Edits to a minibinder against a DUF3168 domain-containing protein

The target is a DUF3168 domain-containing protein, or possibly one domain of it. Its binding site spans several beta strands, nearby loops and the N-terminal segment, mixing nonpolar and aromatic side chains with polar and charged ones.

Target sequence: MAGIKYDTGGSAVMTKAIDELINRFPGWTEEEEVVFSFISDDSGVAWYPVSGAVIEREKKTIVGEVRQTCQYPFYVLYRTASTSEHLRINVKEKLDKLGEWLERQEITVSRQNYKLDRYPEIGGRKINSIRRTTPSYNANNYDDGICDWVVYITVQYENNYFE

Starting 84-residue minibinder: GDGDGLGGLSDEELERLRDEAARIFVDLFNFSKFILQVPFYQSRSNIEAQIQALEEFIRNYIPVSPEYEEDARELIAALRALLQ

A model of the two together, with the target as the first chain:
Amino acid sequence: MAGIKYDTGGSAVMTKAIDELINRFPGWTEEEEVVFSFISDDSGVAWYPVSGAVIEREKKTIVGEVRQTCQYPFYVLYRTASTSEHLRINVKEKLDKLGEWLERQEITVSRQNYKLDRYPEIGGRKINSIRRTTPSYNANNYDDGICDWVVYITVQYENNYFE
Amino acid sequence: GDGDGLGGLSDEELERLRDEAARIFVDLFNFSKFILQVPFYQSRSNIEAQIQALEEFIRNYIPVSPEYEEDARELIAALRALLQ
Repeated sequence: MAGIKYDTGGSAVMTKAIDELINRFPGWTEEEEVVFSFISDDSGVAWYPVSGAVIEREKKTIVGEVRQTCQYPFYVLYRTASTSEHLRINVKEKLDKLGEWLERQEITVSRQNYKLDRYPEIGGRKINSIRRTTPSYNANNYDDGICDWVVYITVQYENNYFE
Repeated sequence: GDGDGLGGLSDEELERLRDEAARIFVDLFNFSKFILQVPFYQSRSNIEAQIQALEEFIRNYIPVSPEYEEDARELIAALRALLQ
């Protein structure tokens, strides 16, 4: 008996919304566009969904409303040809600031303060929180000096509708 | 009401435990999928830690939430396959 269920309509709307939200991060330079599910061999920033839109909890009200709490886990991968410790520290700090900003903490970029004031409402779904499960970490090192940095992030949202 | 099926737990306590099990298992399911998808997180220690967490979940929560048992054991099998 399978206990895991999905918001099957939520995966596409969450994918589009997360893509747009991540690319609004003020810490990206003009050269840093986060690409969905693709990264070049030597550099780039990408994000990847994990399990899709998983239902954590579902209740039905007396009036026929379905109330779902769901999770949408994803990770961001930053690949760089890092030849110096300074560049590697800067990539780690950037991914940590991305996580802080998505968590709606105030961050400083180039001596200016930024905060994500509210989450967008998405296809009839309301984001409760975005949180990091792990801090950013060095996920891969290649022989040619290329390295990967990753942060794993989960969106929790509500999906409420009438049947 | 008063629970009489699992050591005297009330219906309210059982419902709380079932909600807790669902939350914990979804976290474990998602992180297991992440490990399976990301090769550099597939060290023996990381895989074994995740298997242990799934085994603890089975021991502690399957009595109140048996609907997760098949999925939990499938994840353990998939993670063990990475260890060879």

The binder meets the site through its first helix, the following loop and part of its third helix. All structures and outcomes here are computed predictions, so experiments might show something different. Each candidate is made from the template, the best design so far, which at first is the starting minibinder.

1. What does D27L+E67F do to predicted binding? It reduces it, and the template stays. In the binder's first helix, Asp27 hydrogen-bonds to target Gln71 and forms a salt bridge with target Arg131. Leucine can do neither, and binder Asn30 also loses its bond to Gln71. Binder position 67 rests against target Gly3 as either residue, so the lost polar contacts are the likelier cause.

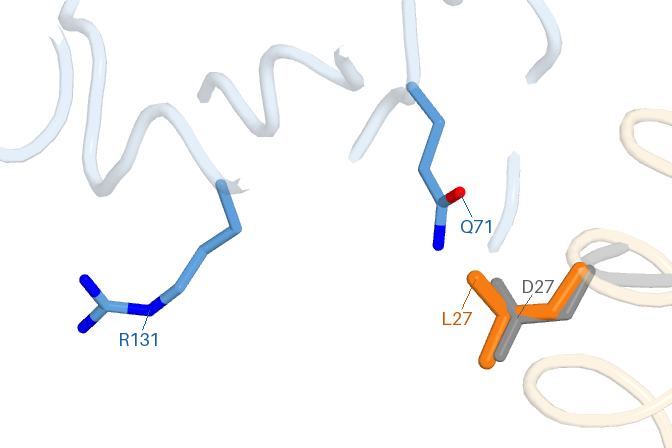
D27L is shown near target Gln71 and Arg131, with the old side chain gray, the new one orange and target residues blue. Here and below, any dashes link polar atoms that lie close in one sampled model; some don't hold up in repeat predictions, and the text doesn't count them.

2. How does R23E+N30F compare with the template? It ranks worse. Binder Arg23 lies against target Glu56, so glutamate there brings two negative charges together. Phenylalanine at binder position 30 contacts target Val54, Gln71 and Pro73, and a backbone hydrogen bond with target Tyr152 appears. However, asparagine's bonds to target Ser51 and Gln71 vanish, as does binder Asp27's bond to Gln71. Either edit could be responsible.

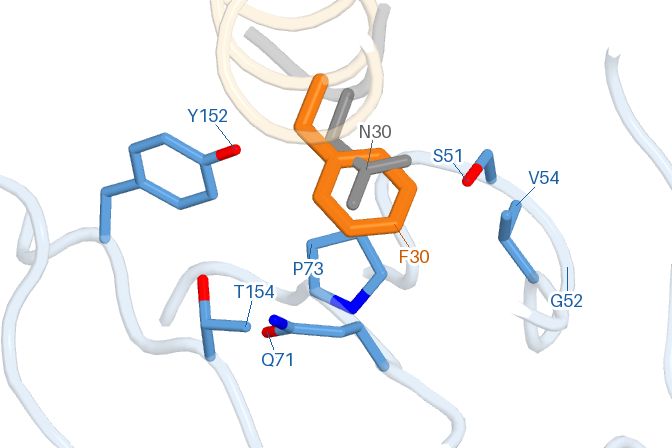
N30F is shown among target residues including Ser51, Val54, Gln71, Pro73 and Tyr152.

3. What is the predicted effect of V26A+F34N? It is strongly negative. In the template, binder Val26 sits against target Val54 and Gln71, while binder Phe34 nestles among target Val50, Tyr75, Val150 and Tyr152. The candidate cannot be placed reliably on the target, so its contacts are unknown. Both edits remove nonpolar surface that probably helps seat the first helix.

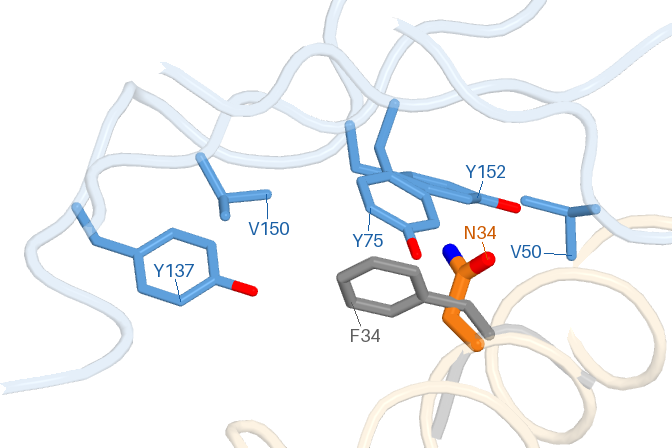
F34N is laid onto the earlier design's pose, beside target Val50, Tyr75, Val150 and Tyr152.

4. How does V26I+F34L fare at the same positions? This candidate ranks worse. Binder Ile26 keeps valine's partners and also reaches target Glu56, while binder Leu34 keeps most of phenylalanine's but misses target Val150. The hydrogen bond between binder Asp27 and target Gln71 is lost too. Both replacements are nonpolar, which suggests that shape matters at one or both positions.

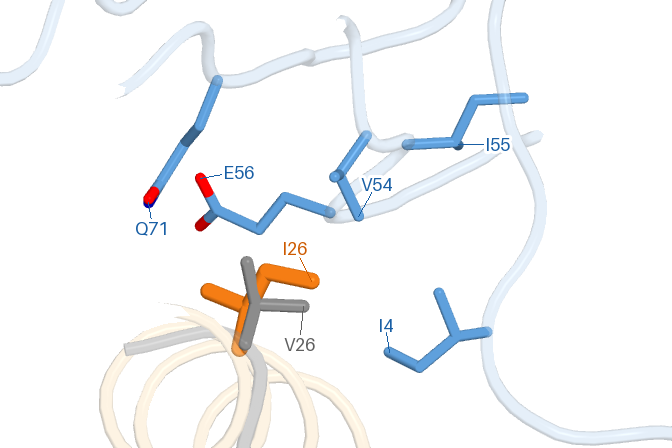
V26I is shown with target Ile4, Val54, Ile55, Glu56 and Gln71.

5. What follows from F29K+F40P? Predicted binding is greatly reduced, and no dependable arrangement of the complex emerges. In the template, binder Phe29 contacts target Ile4 and Ser51, and Phe40 in the binder's loop contacts target Ala139 and Asn140. Lysine would put a charge near a nonpolar side chain, and proline would remove an aromatic ring while constraining the loop. Either might unseat the binder.

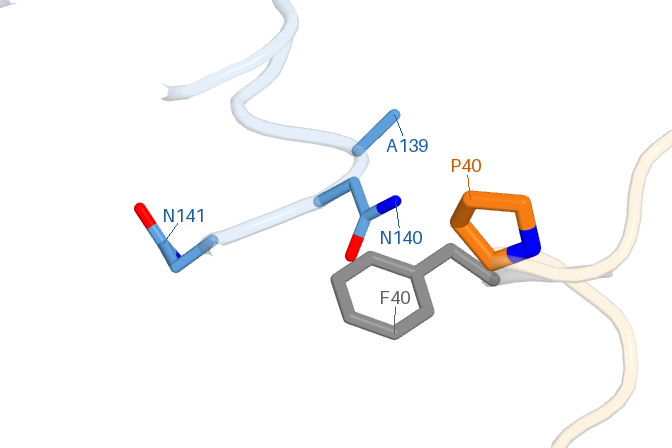
F40P is laid onto the earlier design's pose, near target Ala139, Asn140 and Asn141.

6. Where does K33R+E70K rank? It ranks about level with the template and is not kept. Binder Lys33 leans on target Ser51, whereas arginine keeps the positive charge but only grazes target Tyr6, Val50 and Ser51. Position 70, in the binder's third helix, has no lasting target contact before or after. Both positions appear peripheral enough to tolerate these edits.

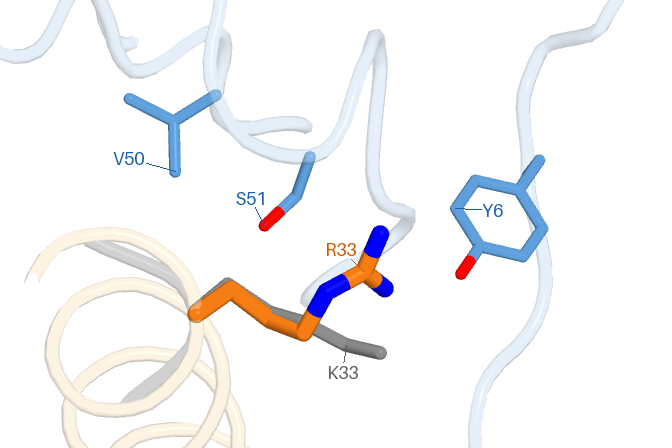
K33R is shown beside target Tyr6, Val50 and Ser51.

7. What happens with L6G+S65A? The predicted effect is positive, and this candidate becomes the template. Both positions lie in binder loops, and neither touches the target consistently in either design, so the contacts do not explain the gain. A change in loop flexibility or preferred shape is one possibility.

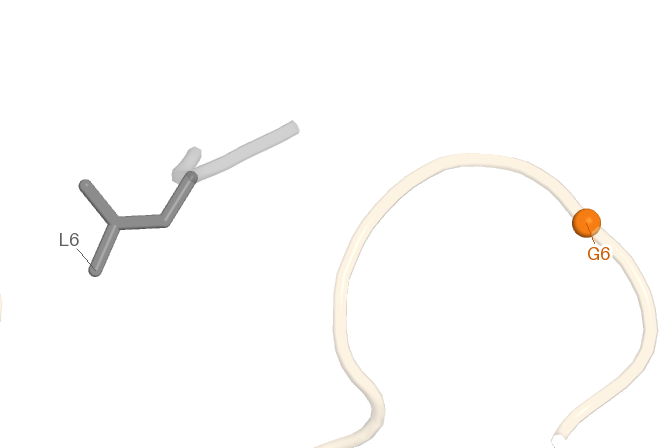
L6G is shown with the old binder laid onto the new pose and no target residue close enough to draw.

8. How does V26T+E74R affect predicted binding? It improves it, and both edits pass into the template. Binder Thr26 contacts target Val54, Glu56 and Gln71, as valine does in the preceding template. Threonine has a similar shape but carries a hydroxyl, which may suit these partly polar surroundings. In the third helix, binder Arg74 has less contact with target Met1 than glutamate does. Binder Ala22 and Gln37 gain contacts with target Glu56 and Val50 respectively, while binder Asp71 loses a hydrogen bond to the backbone of target Ala2. Neither edit can be credited alone.

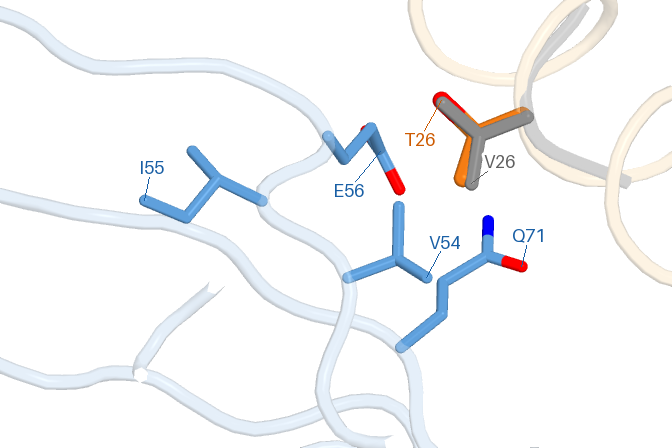
V26T is shown with target Val54, Ile55, Glu56 and Gln71.

9. What comes of D27E+F31L? The pair is computed to be unfavorable. Binder Glu27 preserves the salt bridge with target Arg131 but lacks aspartate's hydrogen bond to target Gln71, perhaps because it is too long to serve both. Binder Leu31 retains phenylalanine's packing and backbone hydrogen bond with target Tyr152, although losing the aromatic ring could also matter.

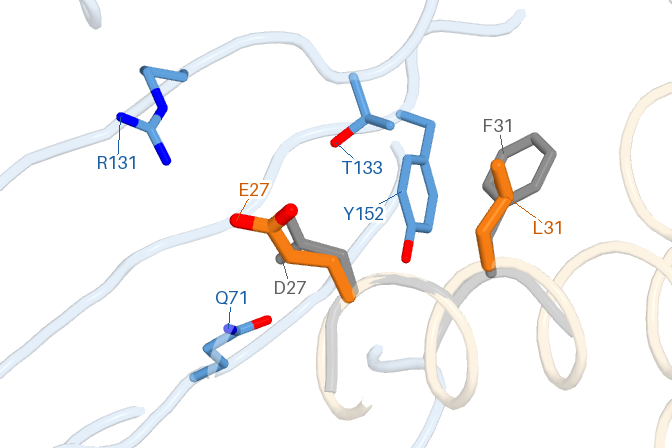
F31L and D27E are shown with target Gln71, Arg131, Thr133 and Tyr152.

10. How does A22S+E70N rank against the template? It ranks worse. Binder Ala22 rests on target Glu56, while the more polar serine only brushes target Glu56 and Arg57. Binder Gln37 also loses contact with target Val50, and binder position 70 still has no regular partner. Serine favors helices less than alanine does, which may contribute.

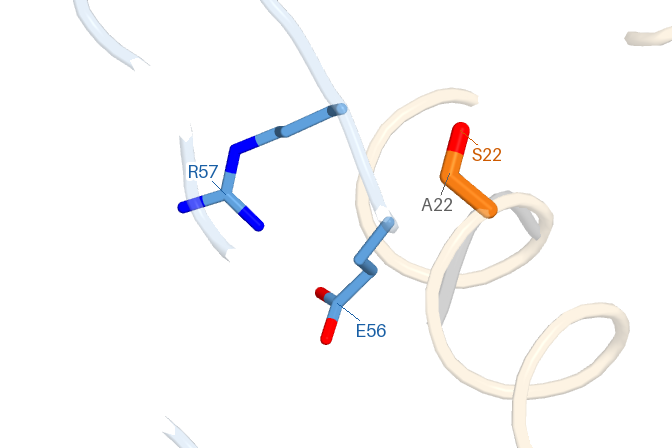
A22S is shown next to target Glu56 and Arg57.

11. What is computed for E15K+R23G? The effect is strongly negative, and the binder's placement becomes uncertain. In the template, binder Glu15 forms a salt bridge with target Lys59, and binder Arg23 lies along target Glu56. Lysine would turn the first pairing into repulsion, while glycine would remove the second and could loosen the helix.

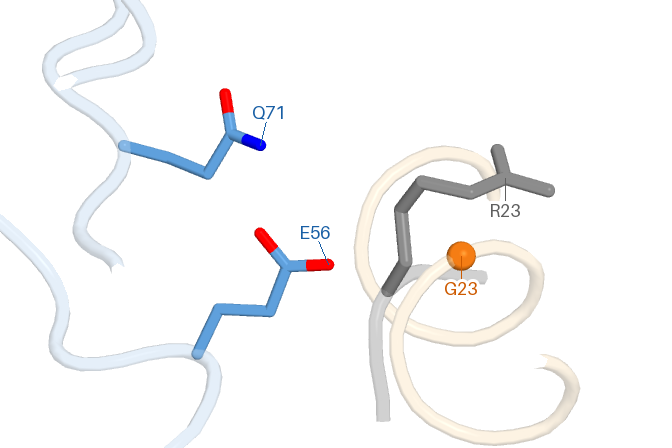
R23G is shown near target Glu56 and Gln71.

12. How does T26I+N30Q turn out? It ranks far worse. Binder Ile26 keeps threonine's contacts with target Val54 and Glu56 but not Gln71. Binder Gln30 still bonds to target Ser51 and touches target Pro73, yet its bond to Gln71 now goes to the backbone. Despite added contacts elsewhere, binder Glu15 and Asp19 lose their salt bridges with target Lys59. The larger side chains may displace the helix.

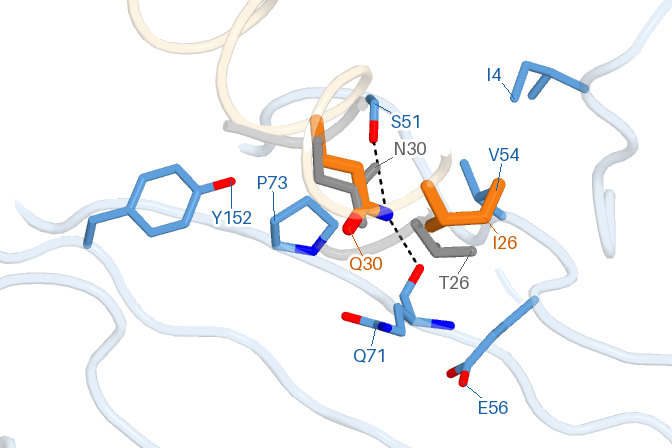
N30Q and T26I are shown among target residues including Ser51, Val54, Glu56, Gln71 and Pro73.

13. What does R23N+F31W do? Predicted binding is sharply reduced. Binder Asn23 adds a hydrogen bond to arginine's contact with target Glu56. Binder Trp31 spreads across target Thr133, Thr134 and Tyr152, without the backbone hydrogen bond seen with phenylalanine. Meanwhile, binder Asp27 loses its salt bridge with target Arg131, and binder Thr26 leaves target Val54. The new contacts seem to come at the expense of more useful ones.

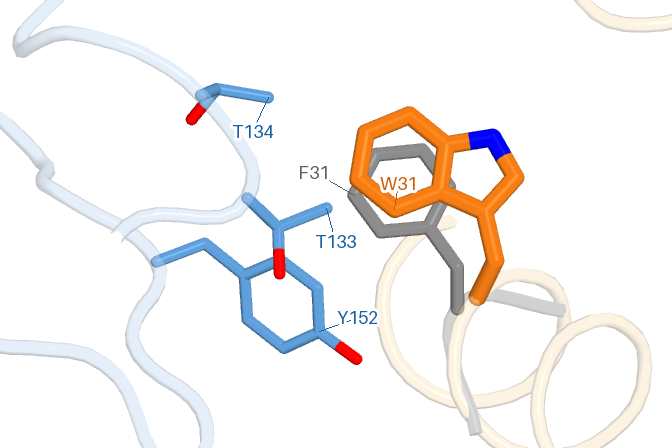
F31W is shown with target Thr133, Thr134 and Tyr152.

14. What is the outcome of D27Y+F31R? It is computed to be highly unfavorable. Binder Tyr27 touches target Thr133 but gives up aspartate's bonds to target Gln71 and Arg131. Binder Arg31 scarcely reaches target Tyr152, where phenylalanine fits closely. Binder Glu15, Ala22 and Thr26 also lose contacts, suggesting a disturbance along much of the helix.

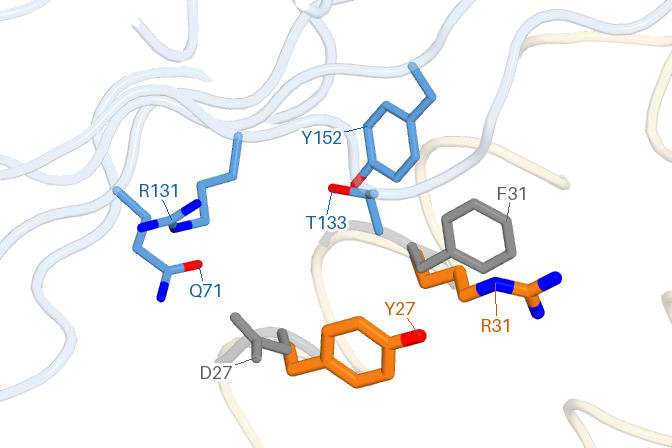
D27Y and F31R are shown with target Gln71, Arg131, Thr133 and Tyr152.

15. How does R23H+R74M compare? Predicted binding is essentially unchanged, so the template stays. Binder His23 keeps arginine's contact with target Glu56 and adds a hydrogen bond. Binder Met74 settles against target Met1, which arginine only skims. Both replacements seem compatible with their neighbors, but the extra contacts bring no evident gain.

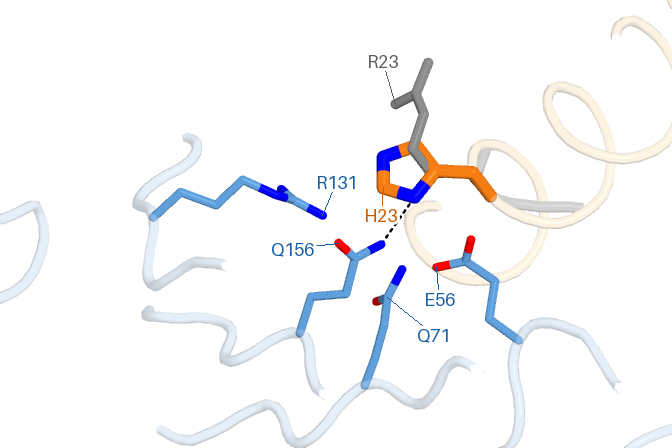
R23H is shown with target Glu56, Gln71, Arg131 and Gln156.

16. Where does A22L+E70M place? It ranks far worse than the template. Binder Leu22 contacts target Glu56 as alanine does, and binder Met70 gains a contact with target Met1. However, binder Arg23 comes away from Glu56, while binder Asp27 loses its salt bridge with target Arg131 and ends up near the like-charged Glu56. Leucine's bulk may shift the helix, though the methionine could play a part.

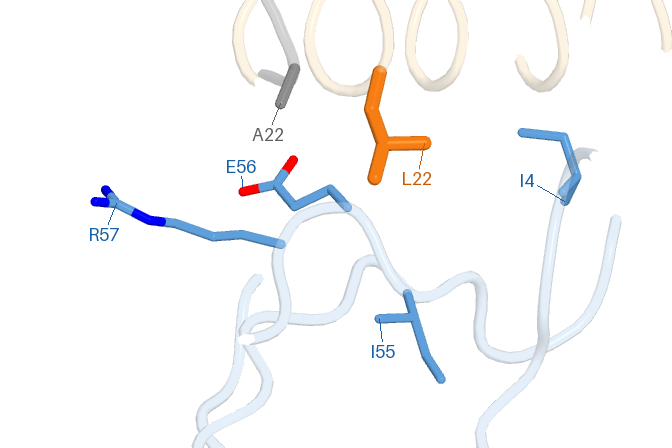
A22L is shown with target Ile4, Ile55, Glu56 and Arg57.

17. What is predicted for D27G+F34N? The effect is strongly negative, with no trustworthy bound structure. Glycine removes the binder side chain that links target Gln71 and Arg131, and asparagine replaces the ring lying against target Val50, Tyr75 and Tyr152. Both candidates containing F34N rank far worse, which suggests that this patch disfavors a small polar residue, although the edit is never tested alone.

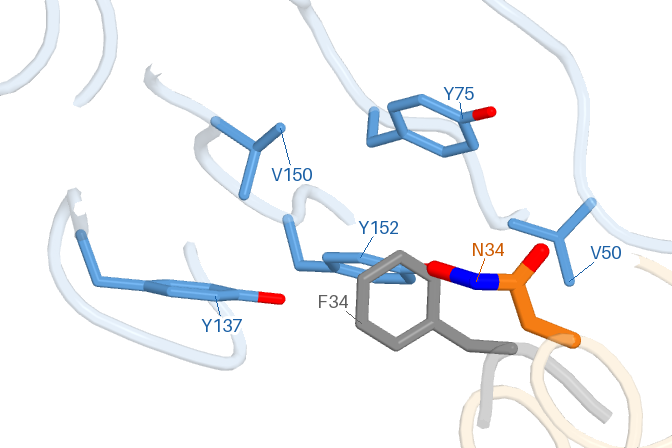
F34N is shown with target Val50, Tyr75, Tyr137, Val150 and Tyr152.

18. How does V38T+R74E fare? It ranks better and becomes the template. In the binder's loop, Thr38 keeps valine's contact with target Tyr75 while adding a hydroxyl that may suit the interface edge. Binder position 74 returns to glutamate and to fuller contact with target Met1. Binder Arg23 gains a backbone hydrogen bond with target Gln71 and binder Phe31 reaches target Thr133, while binder Lys33 leaves target Ser51. The contributions of the two edits cannot be separated.

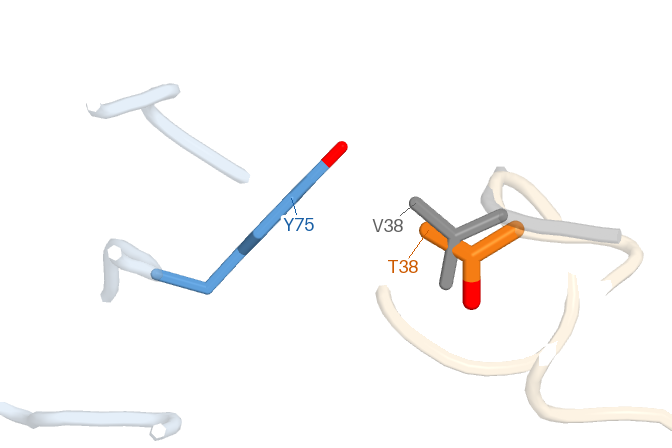
V38T is shown beside target Tyr75.

Candidate 18 is the best design overall. It ranks far better than the start and has a confidently predicted interface. Because position 74 reverts, its net edits are L6G+V26T+V38T+S65A.

Final sequence: GDGDGGGGLSDEELERLRDEAARIFTDLFNFSKFILQTPFYQSRSNIEAQIQALEEFIRNYIPVAPEYEEDARELIAALRALLQ

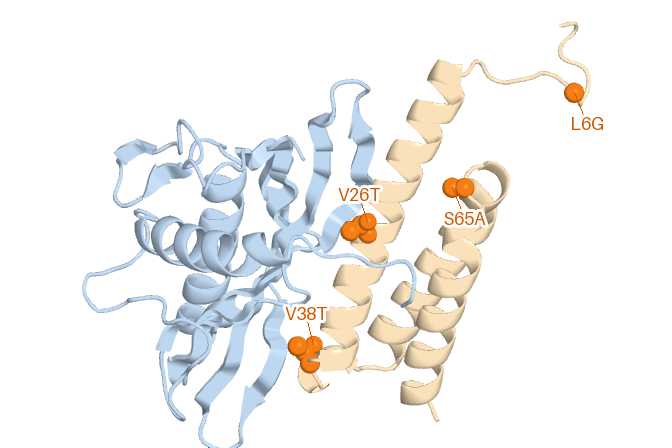
The whole final complex is shown with the target pale blue, the binder pale orange and side chains that differ from the start as orange spheres.

The predictions favor a first helix with a closely fitted polar center, although paired edits make each position's role an inference. Binder Asp27 links target Gln71 and Arg131, and binder Asn30 bonds to target Ser51 and Gln71. Nearby, the favored binder residues are compact: alanine at 22 and threonine at 26. Acidic binder residues at 15 and 19 complement the target's Arg57 and Lys59 patch, while arginine or histidine at binder position 23 suits target Glu56.

Around that center, the predictions favor keeping the binder's aromatic residues: Phe25 and Phe29 against target Ile4, Phe31 and Phe34 around target Tyr152, and Phe40 and Tyr41 by target Tyr137. Binder Thr38 fits beside target Tyr75, and binder Asp71, Glu74 and Leu75 meet the target's N-terminus. The predictions argue against lengthening or removing the polar side chains at binder positions 27 and 30, adding bulk at 22, 26 or 31, giving up the interface phenylalanines, or placing like charges opposite target Glu56 and Lys59.